# Side-chain swaps in a minibinder against a UPF0033 domain protein

The target was a UPF0033 domain-containing protein from Synechococcales: MAVDKGVDEKVDGPESQRQVDPEASVDLRGTPCPVNFIRSRLKLETIAPGAWLQVDLDGGEPERMVSEGLRSEGHWVESSPLQNPISAAEAPAAVRLLIRRDGA

The starting design was a minibinder of 90 residues: GEFFPADPEGVTVDLRRRTAVYVDDDGNRVFMTLKRQKRAETSTVYVAFGFYENSTETLWYVLAVNRRDRVTAIFGAKREADAYELFRQL

Folding the sequences together gives this model.
Amino acid sequence: MAVDKGVDEKVDGPESQRQVDPEASVDLRGTPCPVNFIRSRLKLETIAPGAWLQVDLDGGEPERMVSEGLRSEGHWVESSPLQNPISAAEAPAAVRLLIRRDGA
Amino acid sequence: GEFFPADPEGVTVDLRRRTAVYVDDDGNRVFMTLKRQKRAETSTVYVAFGFYENSTETLWYVLAVNRRDRVTAIFGAKREADAYELFRQL
């Protein structure tokens, strides 16, 4: 019986398969830049390559800095609002990042 | 405070001598002395004082070093107080 562990997960990134079970999570809402980015990076070191980290962040610059910083290091990052805006005119106040270590 | 990211791949540490060298994108070298350290998660975080090889300009840094002795994050600050404030929060 062949093991399925060799199955390639390459298609997960572009398809945005949001059905992941993160190996770790951290809530960094209210945490300023660059502390939020560094703490995300430190937490990412604690999980295995190919595993997922969940980070909750304020929207705006925190979301941009952490997402762009981790993507530039080769990690896969997906961002979504933590909740639907009550008004269509308002941007999300907080986001959830799902980060796959080492770009897997 | 105001912080400047740097590329951790440009940093080489010598933990026994408590020094580091950062080579920036233009090839300029910054020599660093490691000052304070603490454990954060599975990494060790340092405050470092640095100066450029060919200048009197000085900067402060915060770096994270993983268990394989590789630098995985580095941020610069102009002021000592800003580096220590960042360090305290990690």

The site ran from the target's loop residue Pro34 into a helical stretch bearing the nonpolar Val35, Phe37, Ile38 and Leu42, with charged and polar residues alongside. There, target Lys43 formed a salt bridge with binder Glu41. All structures and outcomes here were computed rather than measured, and real binding may differ.

Each round made one swap in the baseline, the best design up to that point. A swap was carried forward only if it improved on that baseline.

## The binder's contacts around target Pro34, Val35 and Ile38

Round 1 made L86R in the binder's helix, where Leu86 lay against target Pro34, Val35 and Ile38. Following the swap, the complex was predicted to be far less stable. The variant could not be placed reliably on the target, probably because a long, charged arginine suited this nonpolar patch poorly.

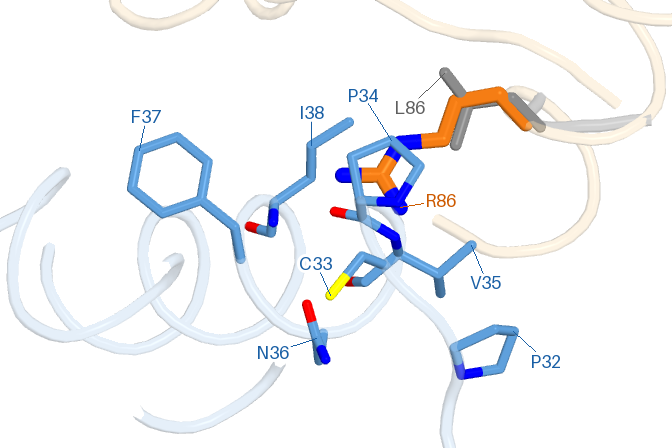
L86R overlaid on the baseline pose near target Pro34, Val35 and Ile38, with the old side chain gray, the new one orange and target residues blue. In every panel, a dashed line is a polar contact in that particular model; some don't hold up in repeat predictions, and the text doesn't count them.

Round 2 tried A77F on the binder's sixth strand, where Ala77 had no steady contact with the target. The variant underperformed the baseline in predicted binding. Phenylalanine found no lasting partner either, so the contacts did not explain the loss.

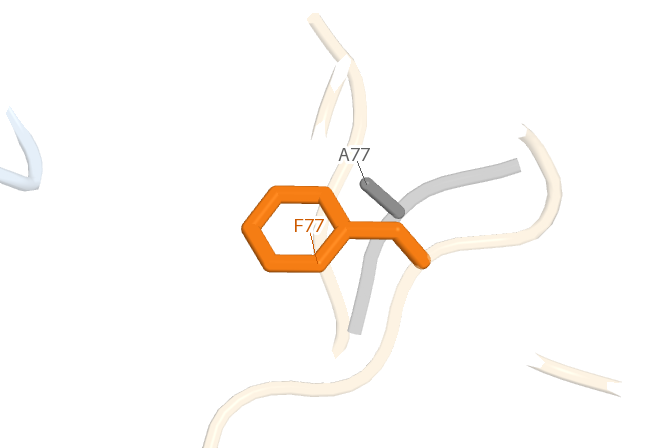
A77F, with no target residue close enough to be drawn.

In round 3, Q89I replaced a glutamine in the binder's helix that rested on target Val35. The modelled interface became much weaker, and no dependable binding arrangement emerged. Isoleucine might have seemed a natural partner for valine, but glutamine's flexibility or polar tip may have mattered more.

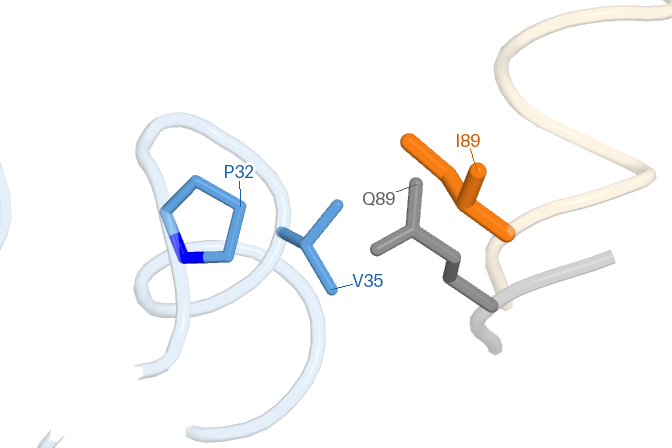
Q89I beside target Pro32 and Val35.

Round 4 made F3M in a loop near the binder's N terminus, where Phe3 touched target Pro34. In the model, this appeared to leave the binder far worse at binding, with its position uncertain. Aromatic rings often stack well against proline, and methionine may have lacked the flat face needed.

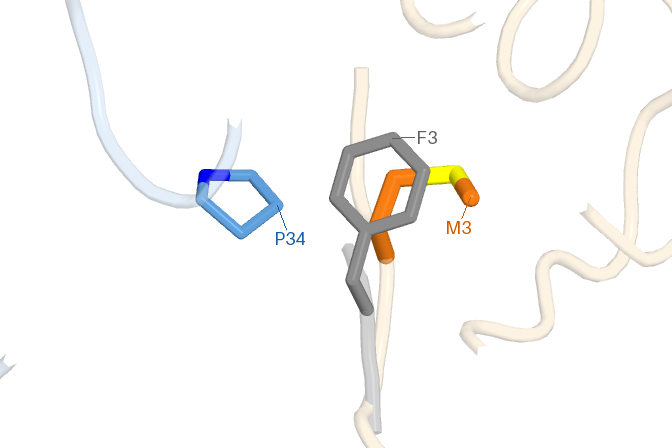
F3M beside target Pro34.

Round 5 tested L90A at the binder's C terminus, where Leu90 leaned on target Ile38. The predicted outcome against the baseline was a large loss, and no trustworthy complex formed. Alanine was probably too short to cover the isoleucine.

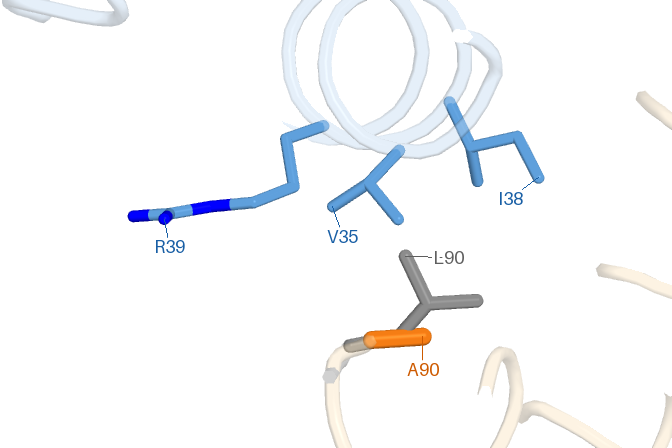
L90A overlaid on the baseline pose near target Val35, Ile38 and Arg39.

Round 6 returned to binder Phe3 and its contact with target Pro34, this time with F3H. When histidine was introduced, the computed complex was far weaker and its geometry doubtful. A smaller, more polar ring apparently could not stand in, which together with F3M suggested a need for both flatness and hydrophobicity.

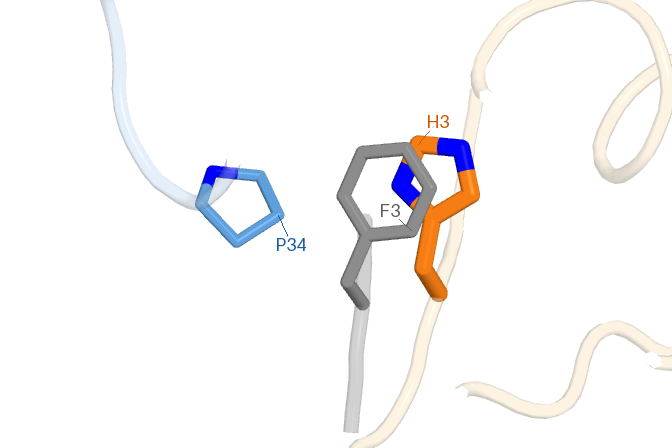
F3H beside target Pro34.

## The polar edge at target Glu45 and Thr46

Round 7 made N66K on the binder's fifth strand, where Asn66 only grazed target Glu45. The predicted complex was much less stable afterward. Although lysine could in principle pair with glutamate, the binder found no convincing placement. The position may have needed a short, neutral side chain, particularly with the target's positive Arg41 nearby.

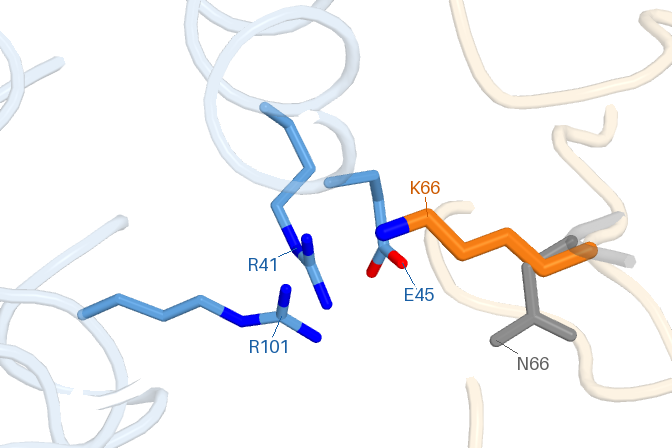
N66K overlaid on the baseline pose near target Arg41, Glu45 and Arg101.

In round 8, T42I changed a binder loop threonine that brushed target Glu45 and Thr46. Predicted binding fell far short of the baseline, leaving no reliable contacts to inspect. Trading a hydroxyl for extra hydrocarbon may have been costly beside these polar residues.

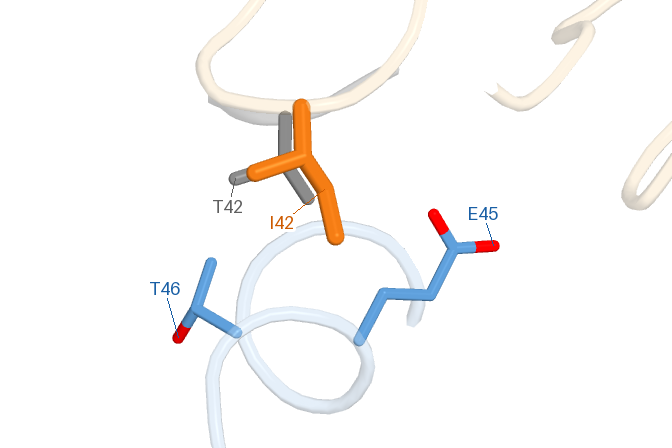
T42I beside target Glu45 and Thr46.

## The binder's helix and sheet against the nonpolar patch

Round 9 tried Q89L, again replacing the binder glutamine that met target Val35. Under this swap, the interface was expected to become far weaker, and the docking was uncertain. Leucine suits helices better than isoleucine does, so their shared result pointed toward loss of the polar amide as the cause.

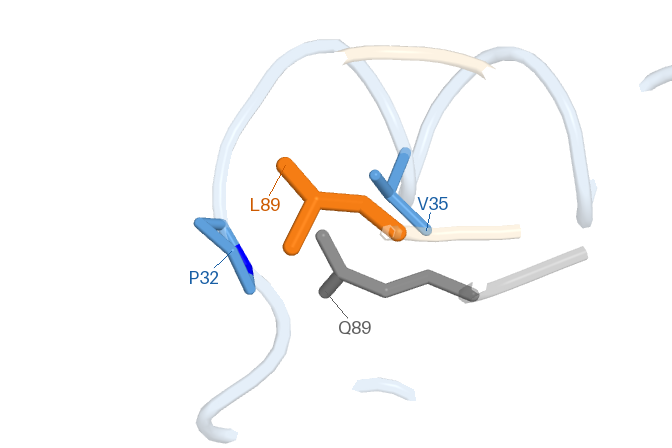
Q89L beside target Pro32 and Val35.

Round 10 made L86Y at the binder leucine seated against target Pro34, Val35 and Ile38. The modelled binder appeared much worse at binding and took up no well-defined position. Tyrosine, like arginine, is larger and more polar than leucine, and either property could have disturbed the fit.

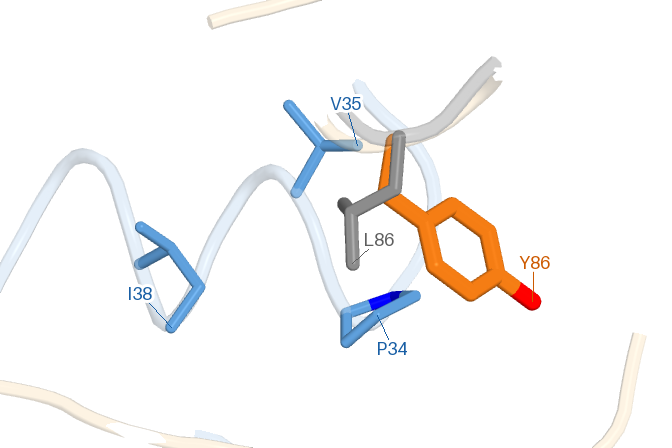
L86Y beside target Pro34, Val35 and Ile38.

Round 11 tested A64G on the binder's fifth strand, where Ala64 made only glancing contact with target Leu42. The computed result was a heavy loss, with no credible bound arrangement. So faint a contact hardly explained this, though glycine's flexible backbone may have loosened the sheet.

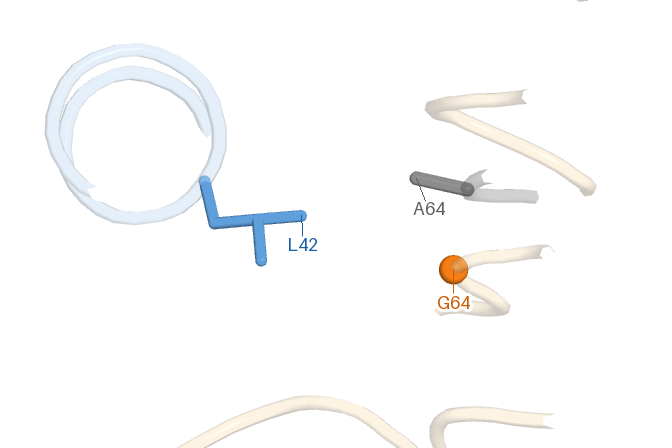
A64G beside target Leu42.

Round 12 made L86V, once more replacing the binder leucine that touched target Pro34, Val35 and Ile38. With valine introduced, the predicted complex was far tighter, and this variant became the baseline. Val86 kept Pro34 and Val35 but gave up Ile38, while binder Leu90 gained a contact with target Arg39. Given the results with arginine and tyrosine, a compact nonpolar side chain probably let the helix settle more comfortably against the target.

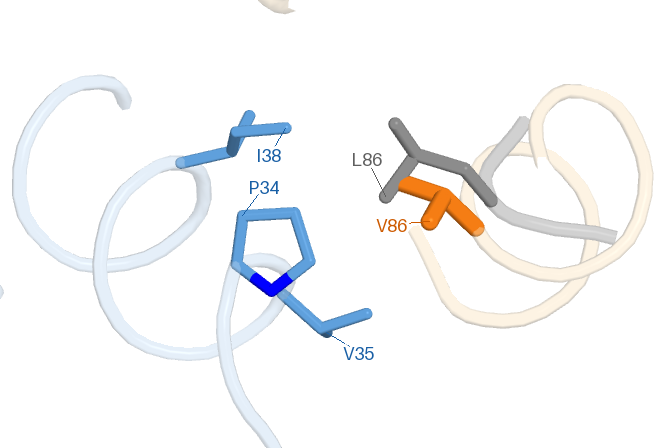
L86V beside target Pro34, Val35 and Ile38.

## The binder's C terminus and the loop at position 42

Round 13 tried L90K where binder Leu90 now touched target Ile38 and Arg39. Following the swap, the modelled complex was far less stable, and its arrangement could not be trusted. Lysine would have brought a positive charge near Arg39, and probably covered Ile38 less well.

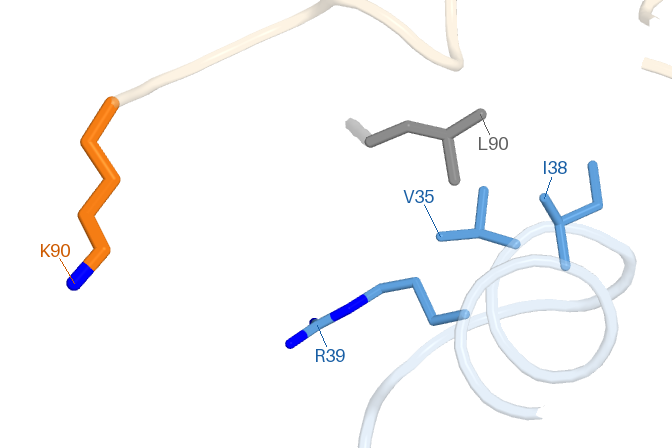
L90K overlaid on the baseline pose near target Val35, Ile38 and Arg39.

Round 14 made T42S in the binder loop, whose Thr42 sat against target Thr46 in this baseline. The variant roughly matched the baseline in predicted binding and was not kept. Ser42 only skimmed target Glu45 and Thr46. Read alongside T42I, this suggested that a small, hydroxyl-bearing side chain mattered more than close packing.

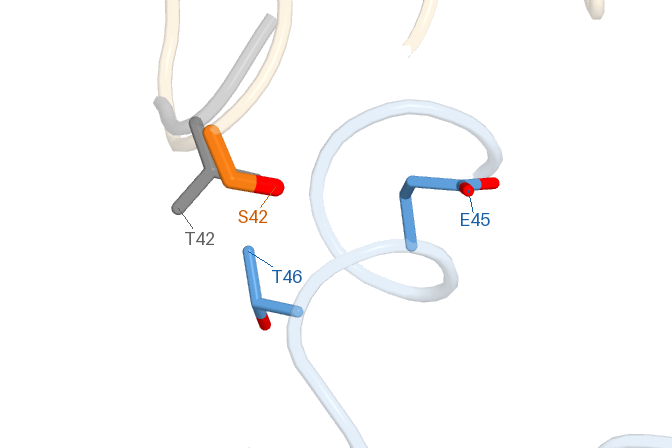
T42S beside target Glu45 and Thr46.

In round 15, L90M replaced the binder leucine lying against target Ile38 and Arg39. The computed interface became much weaker. Met90 kept both partners, reached target Val35 and made a backbone hydrogen bond to Arg39, while binder Gln89 picked up target Pro32. Elsewhere, however, binder Thr42 and Val45 lost their packing against target Thr46 and Leu42 respectively, and binder Asn66 lost a hydrogen bond to target Glu45. The binder may have tilted toward one end of the site at the expense of the other.

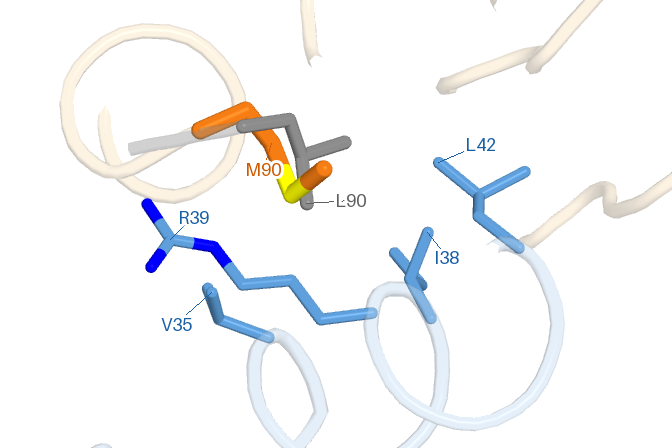
L90M beside target Val35, Ile38, Arg39 and Leu42.

## The binder's sixth strand and the tip of its helix

Round 16 applied A77F to the baseline carrying Val86, in which binder Ala77 still had no steady target contact. In the model, the swap appeared to leave the binder better at binding, and it was carried forward. Phe77 now met target Pro34, binder Phe3 gained target Cys33 and Met65, and binder Ala40 gained target Leu42, although binder Leu90 lost target Arg39. The same swap had hurt in round 2, and the two backgrounds differed only at position 86. The smaller valine may have made room for the ring to reach the proline.

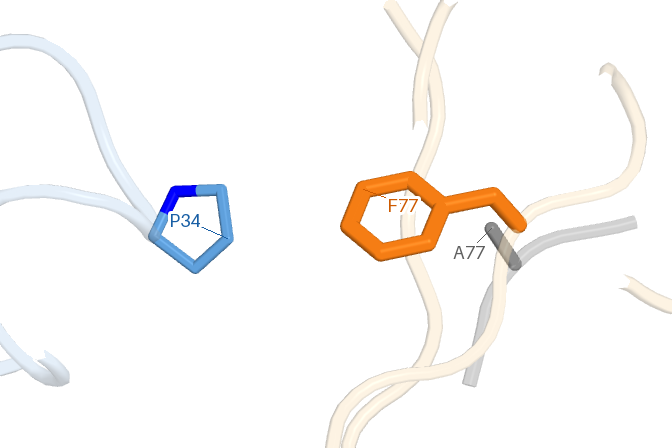
A77F beside target Pro34.

Round 17 tested T72I on the same strand, where binder Thr72 lay against target Arg41. The predicted outcome was about a wash, so threonine stayed. Ile72 kept Arg41 and also touched target Glu45, but extra hydrocarbon against charged residues probably offered little.

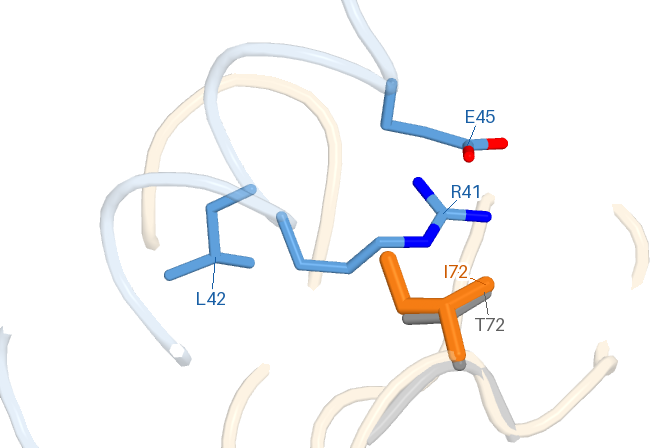
T72I beside target Arg41, Leu42 and Glu45.

Round 18 made L90F, with binder Leu90 now resting on target Ile38 alone. When the ring was introduced, the modelled complex was far weaker. Phe90 touched target Ile38, Arg39 and Leu42, but binder Ala40 and Val45 both lost Leu42, and binder Glu41 lost its packing against target Lys43. As with methionine, a longer reach here seemed to unseat contacts elsewhere.

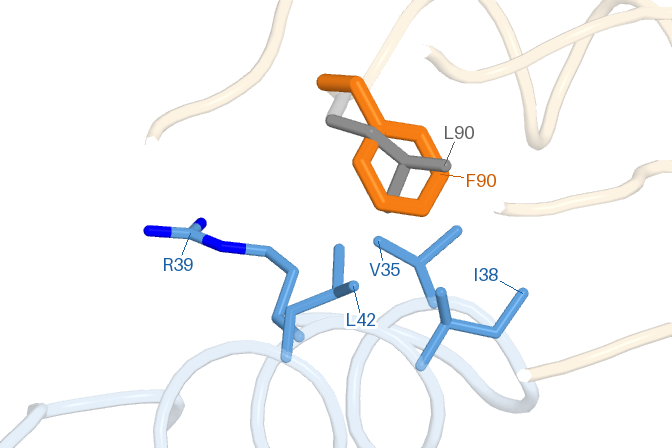
L90F beside target Val35, Ile38, Arg39 and Leu42.

## The whole interface

The best design carried L86V and A77F and was predicted to bind far better than the start, with a confidently modelled interface. Its sequence was: GEFFPADPEGVTVDLRRRTAVYVDDDGNRVFMTLKRQKRAETSTVYVAFGFYENSTETLWYVLAVNRRDRVTAIFGFKREADAYEVFRQL

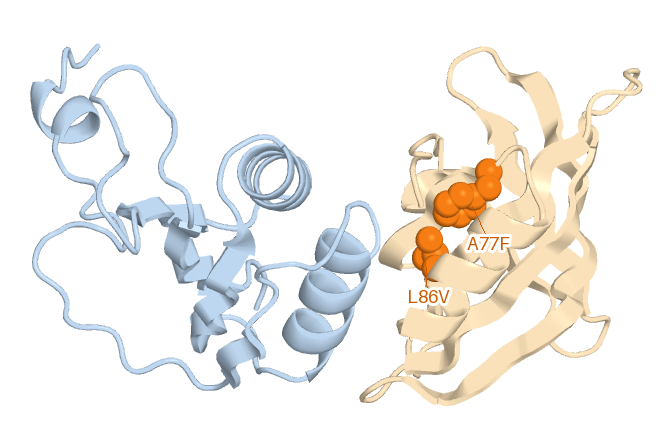
The whole final complex, with the target pale blue, the binder pale orange and the side chains changed by L86V and A77F as orange spheres.

The predictions favored a binder that covered the target's Pro34 and the adjoining helical surface with well-fitted nonpolar side chains. Binder Phe3, Phe75 and Phe77 surrounded the proline, and Phe75, which was never varied, also reached target Phe37 and Ile38. Position 86 did best with a compact valine, and Phe77 helped only in its company. At position 90, leucine against target Ile38 outdid every shorter, longer, aromatic or charged replacement tried. Binder Ala40 and Val45 covered target Leu42.

Around that core, the predictions favored keeping the binder's polar residues: Gln89 against target Val35, Asn66 hydrogen-bonded to target Glu45, and threonine or serine at position 42. Binder Glu41 retained its salt bridge to target Lys43, though it went untested, and position 72 accepted threonine or isoleucine. The changes to avoid were methionine or histidine at 3, isoleucine at 42, glycine at 64, lysine at 66, large polar residues at 86 and branched hydrocarbons at 89, along with swaps that gained contacts at one end of the site while giving them up at the other.